Engineer: The target is a CdiI immunity protein domain-containing protein, or possibly one domain of it: MTNKEIETLDLFIYRTSMWINPIDKNTITSFIHGFEAGTDKKSFTSLLKDYLESEHNINGSNQGWPNQVLLYAQKNELSWSNAFLELGITIISKLKTVANNELS

The starting nanobody is: QVQLQESGGGLVQPGGSLRLSCAASGSSLKILEIGWYRQVPGKERELVATIREDGSAMFADSARGRFTISRGNAKNTVYLQMNNLKPEDTAVYYCWSLWLRGTFYSTWGQGTQVTVSS

Folding the sequences together gives this model.
């Protein structure tokens, strides 16, 4: 992802109400899918899926990443939208850290 | 493992103030983000505020303008200053942290009760 794309997603996660209304599973999912339709790679959702599979044992299914977020939300007693925000913080941090080579 | 210990909860009247502390401890780790969620019995946990390594902070709309978050550099401690407290702020407040040791981990504290009642 470009630095501008990372900054845009970070702002979306940080100030979600500035971008969408209402804030729920459907509006968030639509925003992310629309954003990634304009990019060559689906880097955000790919990292999200991989993170949930490897670190939380929440595997991808035919229902895709929104269902993985639902399972994470249930496990942690979060609403879907708050689970997405927590996970979004994590994925943005991973994207920034990979760019800075802090995981090597 | 990061371990999180909350303190500073209690009973306060509407309009009052409380200061929550969260102390993070563990070996050979980097704390990327730390802050608070809260949970009213029978409801899901919701974001209150978090702060990053660079000092930038995120606030839920309900907390913006009334709460401040700060980080004590020497002890991996985070403080939530809550002012002008309202009955709807009554909840268990959980510390949450994202941290790095080879890979990314998240950790929850055990919670501290805040009660705002006249």
């Amino acid at each position: 992802m470009t630095n501008k794309e990372i900054e845009t997603l970070d702002l979306f996660i940080y100030r979600t109400s500035m971008w969408i209304n209402p804030i729920d599973k459907n509006t968030i999912t639509s925003f992310i899918h629309g954003f990634e339709a304009g990019t060559d790679k689906k880097s955000f959702t790919s990292l999200l899926k991989d993170y949930l599979e490897s670190e939380h044992n929440i595997n991808g299914s035919n229902q895709g990443w929104p269902n993985q977020v639902l399972l994470y939300a249930q496990k942690n007693e979060l609403s879907w939208s708050n689970a997405f925000l927590e996970l979004g913080i994590t994925i943005i941090s991973k994207l920034k850290t990979v760019a800075n080579n802090e995981l090597s | 493992q990061v371990q999180l210990q909350e303190s500073g909860g209690g009973l306060v009247q509407p309009g009052g103030s409380l200061r929550l502390s969260c102390a993070a401890s563990g070996s050979s780790l980097k704390i990327l983000e730390i802050g608070w969620y809260r949970q009213v019995p029978g409801k899901e946990r919701e974001l209150v505020a978090t702060i990053r390594e660079d000092g930038s902070a995120m606030f839920a709309d309900s907390a913006r303008g009334r709460f401040t978050i700060s980080r004590g550099n020497a002890k991996n401690t985070v403080y939530l200053q809550m002012n002008n407290l309202k009955p709807e702020d009554t909840a268990v407040y959980y510390c949450w942290s994202l941290w790095l040791r080879g890979t990314f981990y998240s950790t929850w504290g055990q919670g501290t009760q805040v009660t705002v009642s006249s």

Where does it sit?

Analyst: On a mostly helical face of the target, with hydrophobic Tyr14 and Ile89, charged Asp10, Glu86 and Lys96, and a loop from Glu77 to Ser79. All three CDRs and part of the framework make contact. Numbering is sequential along each chain. These structures and outcomes are computed predictions, and real binding may differ.

Engineer: What does the nanobody mutation Met58→Ser do in the first round?

Analyst: It is predicted to diminish binding sharply. Met58, in CDR2, rests against target Tyr14 and Ile89, and serine is probably too short and polar to cover them. The variant has no reliable pose.

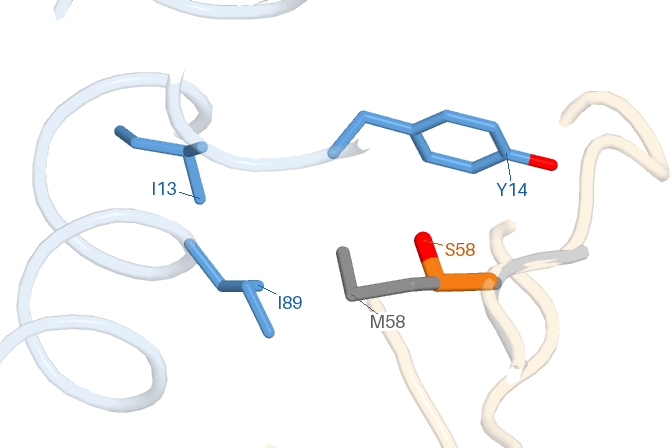
Met58→Ser overlaid on the earlier pose near target Ile13, Tyr14 and Ile89, with the old side chain gray, the new orange and target residues blue. In every panel, a dashed line is a polar contact in that particular model; the text follows the consensus of the predictions, so the two can differ.

Engineer: And Glu33→Asp with Ala57→Lys?

Analyst: The pair is also predicted to diminish binding greatly. Glu33 in CDR1 lies against target Ile89, while Ala57 in CDR2 grazes target Tyr14. A shortened acid or a long, charged lysine might fit badly here, but with no dependable pose, the cause is unclear.

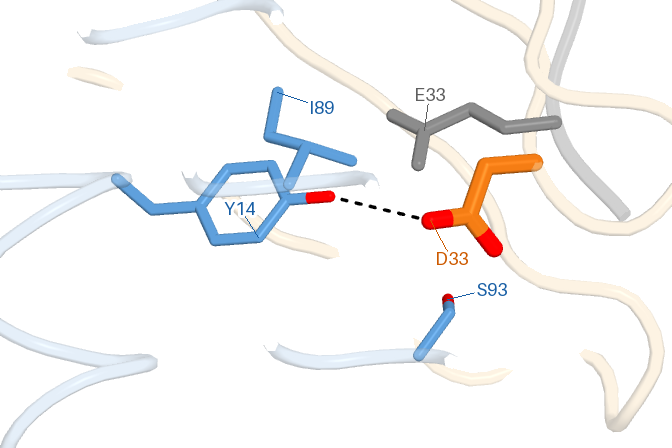
Glu33→Asp with target Tyr14, Ile89 and Ser93.

Engineer: How about Arg52→Ser with Leu100→Ile?

Analyst: Together they are predicted to diminish binding severely, leaving the pose uncertain. Arg52 in CDR2 forms a salt bridge with target Asp10, despite the like charge of target Lys96 nearby. Serine cannot replace that bridge. Leu100 in CDR3 has no lasting contact, so I suspect the arginine's loss.

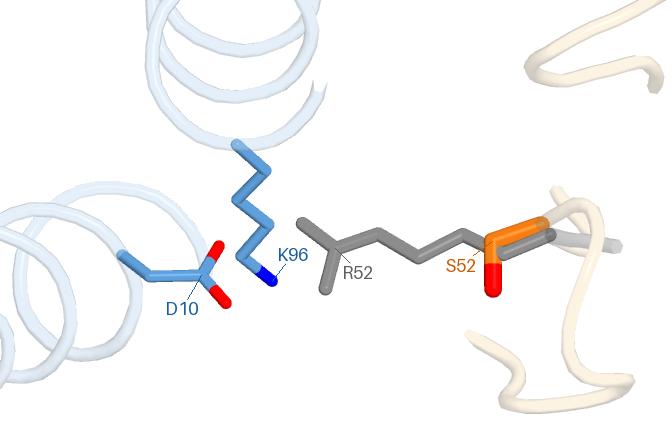
Arg52→Ser overlaid on the earlier pose, with target Asp10 and Lys96.

Engineer: What about Arg52→Tyr with Phe104→Trp?

Analyst: Again, the mutations are predicted to diminish binding heavily, and no convincing pose emerges. Tyrosine lacks the charge for the salt bridge. Phe104 in CDR3 lies along target Ser93, Lys94 and Thr97, where tryptophan might be too bulky. Either could be responsible.

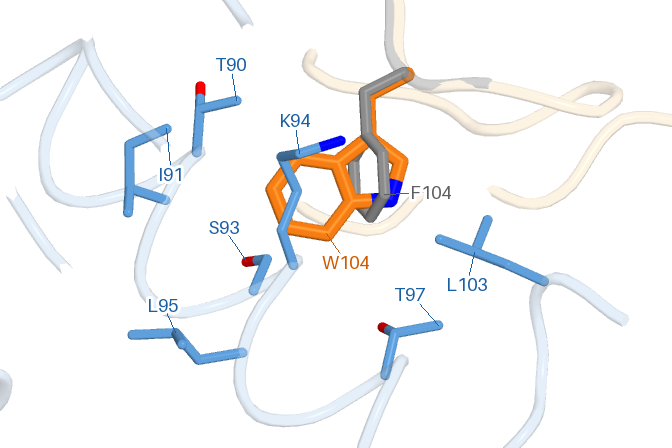
Phe104→Trp overlaid on the earlier pose, with target residues including Ser93, Lys94 and Thr97.

Engineer: And Arg52→Asn alone?

Analyst: That by itself is predicted to diminish binding greatly, with no trustworthy pose. Asparagine can form hydrogen bonds but is short and neutral, suggesting that target Asp10 needs arginine's reach and charge.

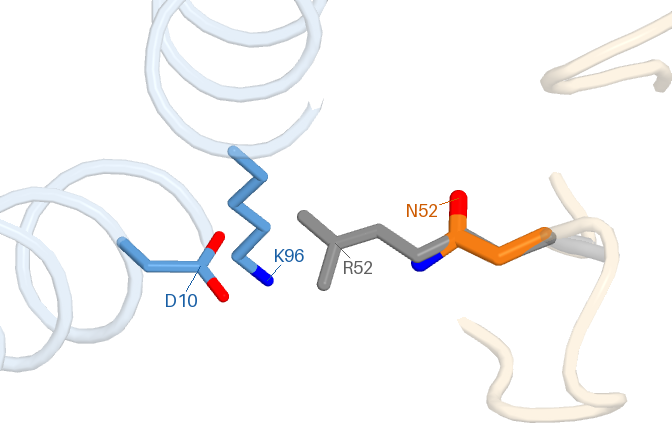
Arg52→Asn overlaid on the earlier pose, with target Asp10 and Lys96.

Engineer: What does Glu33→Asn do?

Analyst: It is predicted to boost binding, and this variant becomes the working design. Asn33 stays against target Ile89 and adds a hydrogen bond to target Tyr14. Nanobody Trp96 now meets Ile89 too. A neutral amide probably suits this hydrophobic spot better than an acid does.

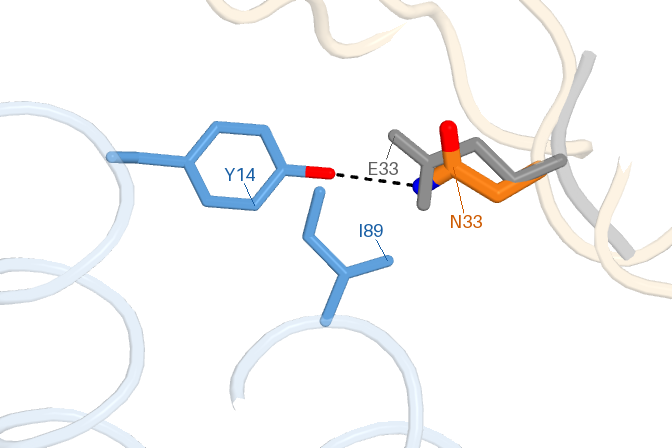
Glu33→Asn with target Tyr14 and Ile89.

Engineer: On that background, what about Met58→Trp?

Analyst: It is predicted to diminish binding, so Met58 stays. Tryptophan keeps target Tyr14, trades Ile89 for Leu85 and hydrogen-bonds to the Ile13 backbone. Nanobody Tyr37 also gains a hydrogen bond to target Glu86. However, nanobody Leu98 and Trp108 lose their packing on target Ile89 and Leu78, respectively. The large ring may disturb the wider fit.

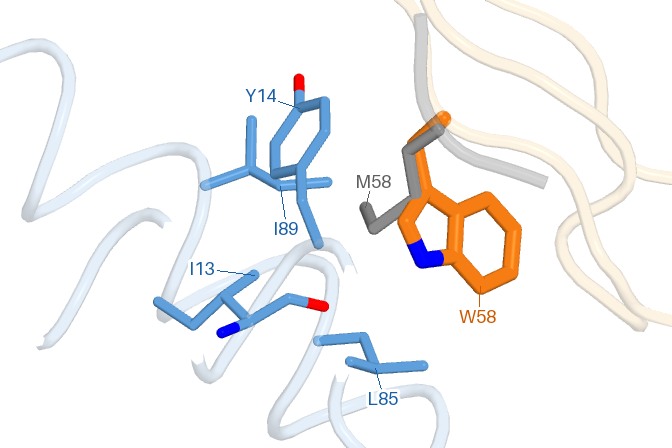
Met58→Trp with target Ile13, Tyr14, Leu85 and Ile89.

Engineer: And Arg52→Ser with Gly102→Ala?

Analyst: This round is predicted to diminish binding steeply. In the working design, Arg52 bridges to target Asp10 and also hydrogen-bonds and packs with target Tyr14. Serine holds none of these contacts. Position 102 in CDR3 has no stable contact before or after. Nanobody Thr103 gains packing and a hydrogen bond with target Glu55, apparently too little to compensate.

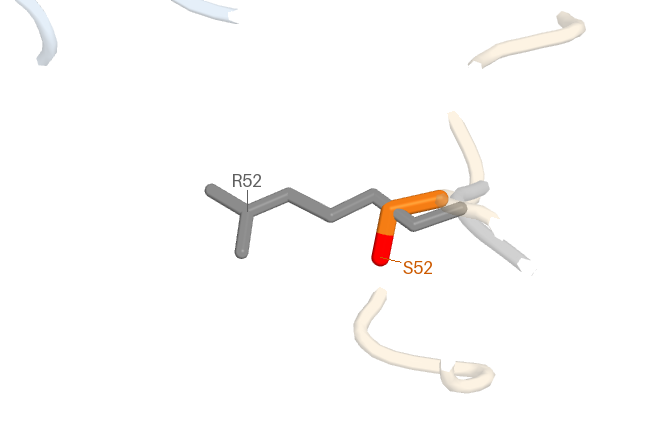
Arg52→Ser with the old binder overlaid on the new pose and no target residue close enough to draw.

Engineer: What about Leu98→Phe with Phe104→Leu?

Analyst: The exchange is predicted to diminish binding drastically, and the pose becomes unreliable. In CDR3, Leu98 covers target Ile89 and Thr90, while Phe104 covers target Ser93, Lys94 and Thr97. Both replacements are hydrophobic, so shape probably matters at one or both positions.

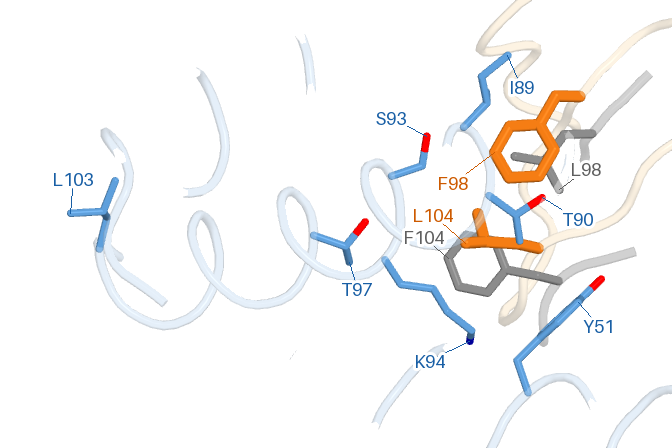
Leu98→Phe and Phe104→Leu with target residues including Ile89, Thr90, Ser93, Lys94 and Thr97.

Engineer: How do Thr50→Val and Trp96→His fare?

Analyst: They are predicted to diminish binding. In CDR2, Val50 packs against target Ile89, which threonine only brushed. In CDR3, His96 keeps tryptophan's hydrogen bond to target Glu86 but loses its packing on Glu86 and Ile89.

The pose shifts. Nanobody Asn33 and Tyr37 gain hydrogen bonds to target Ser93 and Glu86, but nanobody Asn33 and Leu98 slip off Ile89, and Arg52 stops packing on target Tyr14. The lost packing may outweigh the new bonds.

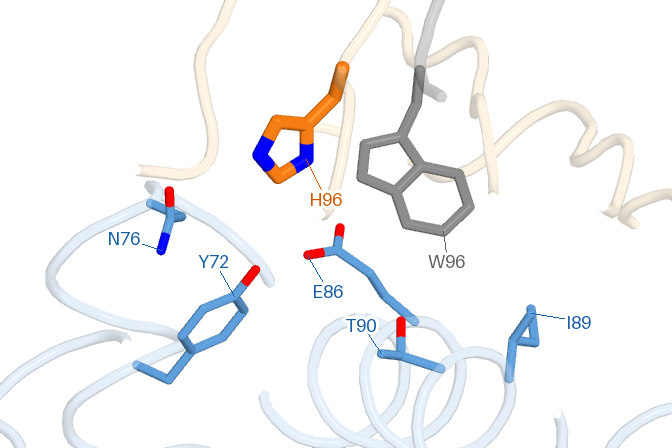
Trp96→His with target Tyr72, Asn76, Glu86, Ile89 and Thr90.

Engineer: And Ala57→Thr with Met58→Leu?

Analyst: This pair is predicted to boost binding and joins Asn33 in the working design. Thr57 only skims target Tyr14, as alanine did. Leu58 keeps Tyr14 and exchanges target Ile89 for Leu85, which nanobody framework residue Leu47 now contacts too. Leucine plausibly fills this patch without tryptophan's bulk, though this round cannot separate the two mutations.

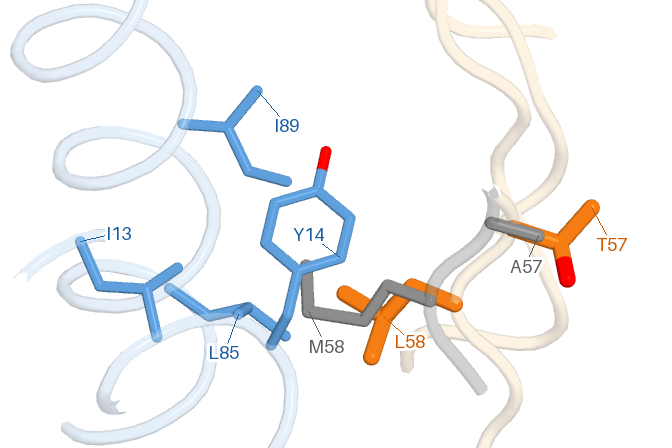
Ala57→Thr and Met58→Leu with target Ile13, Tyr14, Leu85 and Ile89.

Engineer: What about Ser56→Thr with Gly102→Lys?

Analyst: These are predicted to boost binding further, and both carry forward. In CDR2, Thr56 packs against target Tyr14, perhaps through its extra methyl, where serine had no consistent contact. Lys102, like glycine, makes no lasting contact, but neighboring Thr103 gains a hydrogen bond to target Glu55. Either mutation could contribute.

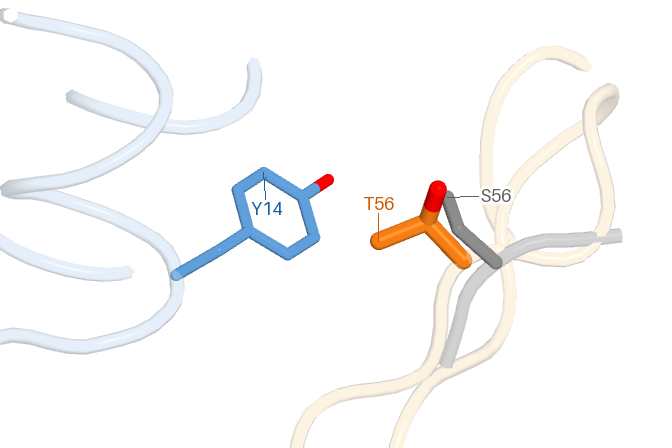
Ser56→Thr with target Tyr14.

Engineer: What happens with the reversal Thr57→Ala?

Analyst: It is predicted to leave binding essentially unchanged, and Thr57 stays. By now, Thr57 has a backbone hydrogen bond to target Arg15, whereas alanine just grazes target Tyr14. Nanobody Thr103 also loses its bond to target Glu55. Neither bond seems essential, and the result suggests that Leu58 supplied the earlier gain.

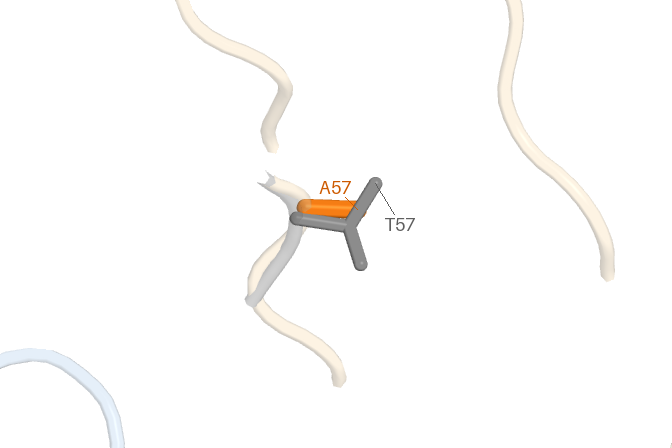
Thr57→Ala with no target residue close enough to draw.

Engineer: And Trp96→Arg with Leu98→Tyr?

Analyst: The combination is predicted to diminish binding greatly. Arg96 forms a salt bridge with target Glu86 and hydrogen bonds to target Tyr72 and Asn76, but gives up tryptophan's contact with Ile89. Tyr98 packs on target Glu86 and Ile89, with a backbone hydrogen bond to Thr90.

The pose moves, and the framework gains polar contacts, including a salt bridge from Arg45 to target Glu77. Meanwhile, nanobody Asn33 loses target Tyr14 and Ile89, and nanobody Gln39 loses its bond to Glu77. The new pairings seem to come at the expense of the central fit.

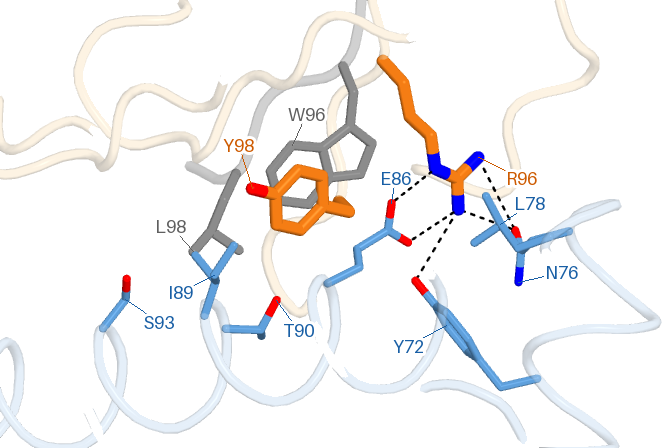
Trp96→Arg and Leu98→Tyr with target residues including Tyr72, Asn76, Glu86, Ile89 and Thr90.

Engineer: What about Leu29→Val with Ser106→His?

Analyst: Predicted binding stays about level, so neither is kept. Position 29 in CDR1 has no regular contact either way. In CDR3, His106 brushes target Tyr51, Tyr72 and Glu86 as serine did, plus His56. Nanobody Asn33 loses its packing on target Ile89, and Thr103 its bond to target Glu55. The contacts don't explain why those losses are tolerated.

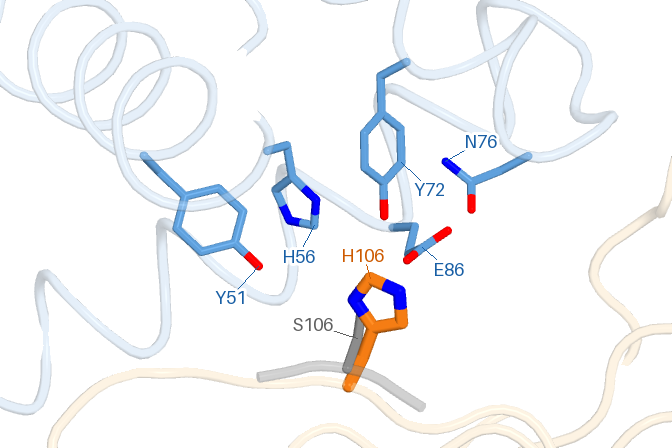
Ser106→His with target Tyr51, His56, Tyr72, Asn76 and Glu86.

Engineer: And Leu32→Tyr with Arg52→Ile?

Analyst: They are predicted to diminish binding sharply, with no credible pose. Leu32 in CDR1 only grazes target Ser93. Isoleucine cannot form Arg52's salt bridge to target Asp10, which is the likelier cause, though the larger Tyr32 may contribute.

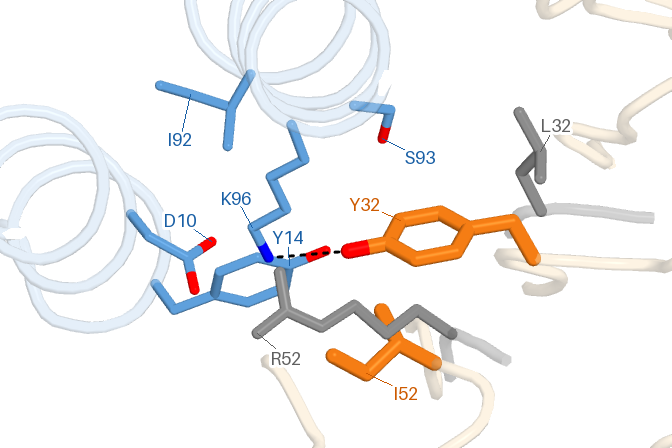
Leu32→Tyr and Arg52→Ile with target Asp10, Tyr14, Ile92, Ser93 and Lys96.

Engineer: Which design comes out best?

Analyst: The one carrying Glu33→Asn, Ser56→Thr, Ala57→Thr, Met58→Leu and Gly102→Lys. It is predicted to bind far better than the start, with a confidently modelled interface.

Its sequence is: QVQLQESGGGLVQPGGSLRLSCAASGSSLKILNIGWYRQVPGKERELVATIREDGTTLFADSARGRFTISRGNAKNTVYLQMNNLKPEDTAVYYCWSLWLRKTFYSTWGQGTQVTVSS

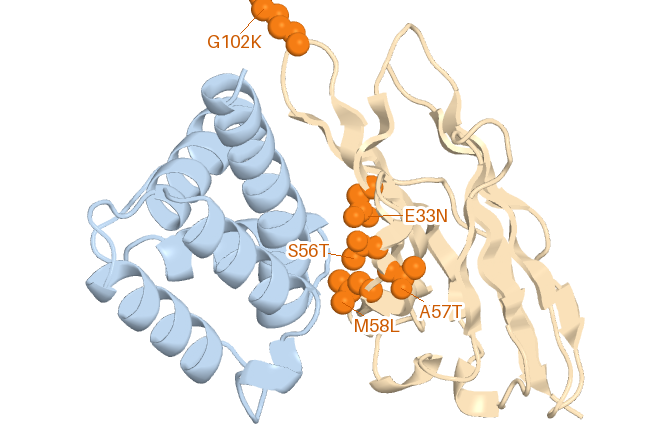
The final complex, with the target pale blue, the binder pale orange and side chains that differ from the start as orange spheres.

Engineer: So what does this target want from a binder?

Analyst: The predictions favor arginine at nanobody position 52, paired with target Asp10. Around target Tyr14, Leu85 and Ile89, they favor a neutral amide at 33, a medium-sized hydrophobic side chain such as leucine at 58, and possibly threonine at 56.

They also favor keeping nanobody Trp96, Leu98 and Phe104 along the target helix from Glu86 to Thr97, although those three are only changed in paired mutations. The nanobody's framework residues Tyr37, Gln39, Glu44, Arg45 and Trp108 hold the target's Glu77 to Ser79 loop, with framework Leu47 against target Asn82 and Leu85. Nanobody positions 29, 57 and 106 look more tolerant.

The predictions argue against replacing Arg52, putting a tiny or very bulky residue at 58, or trading packing around target Ile89 for extra polar contacts.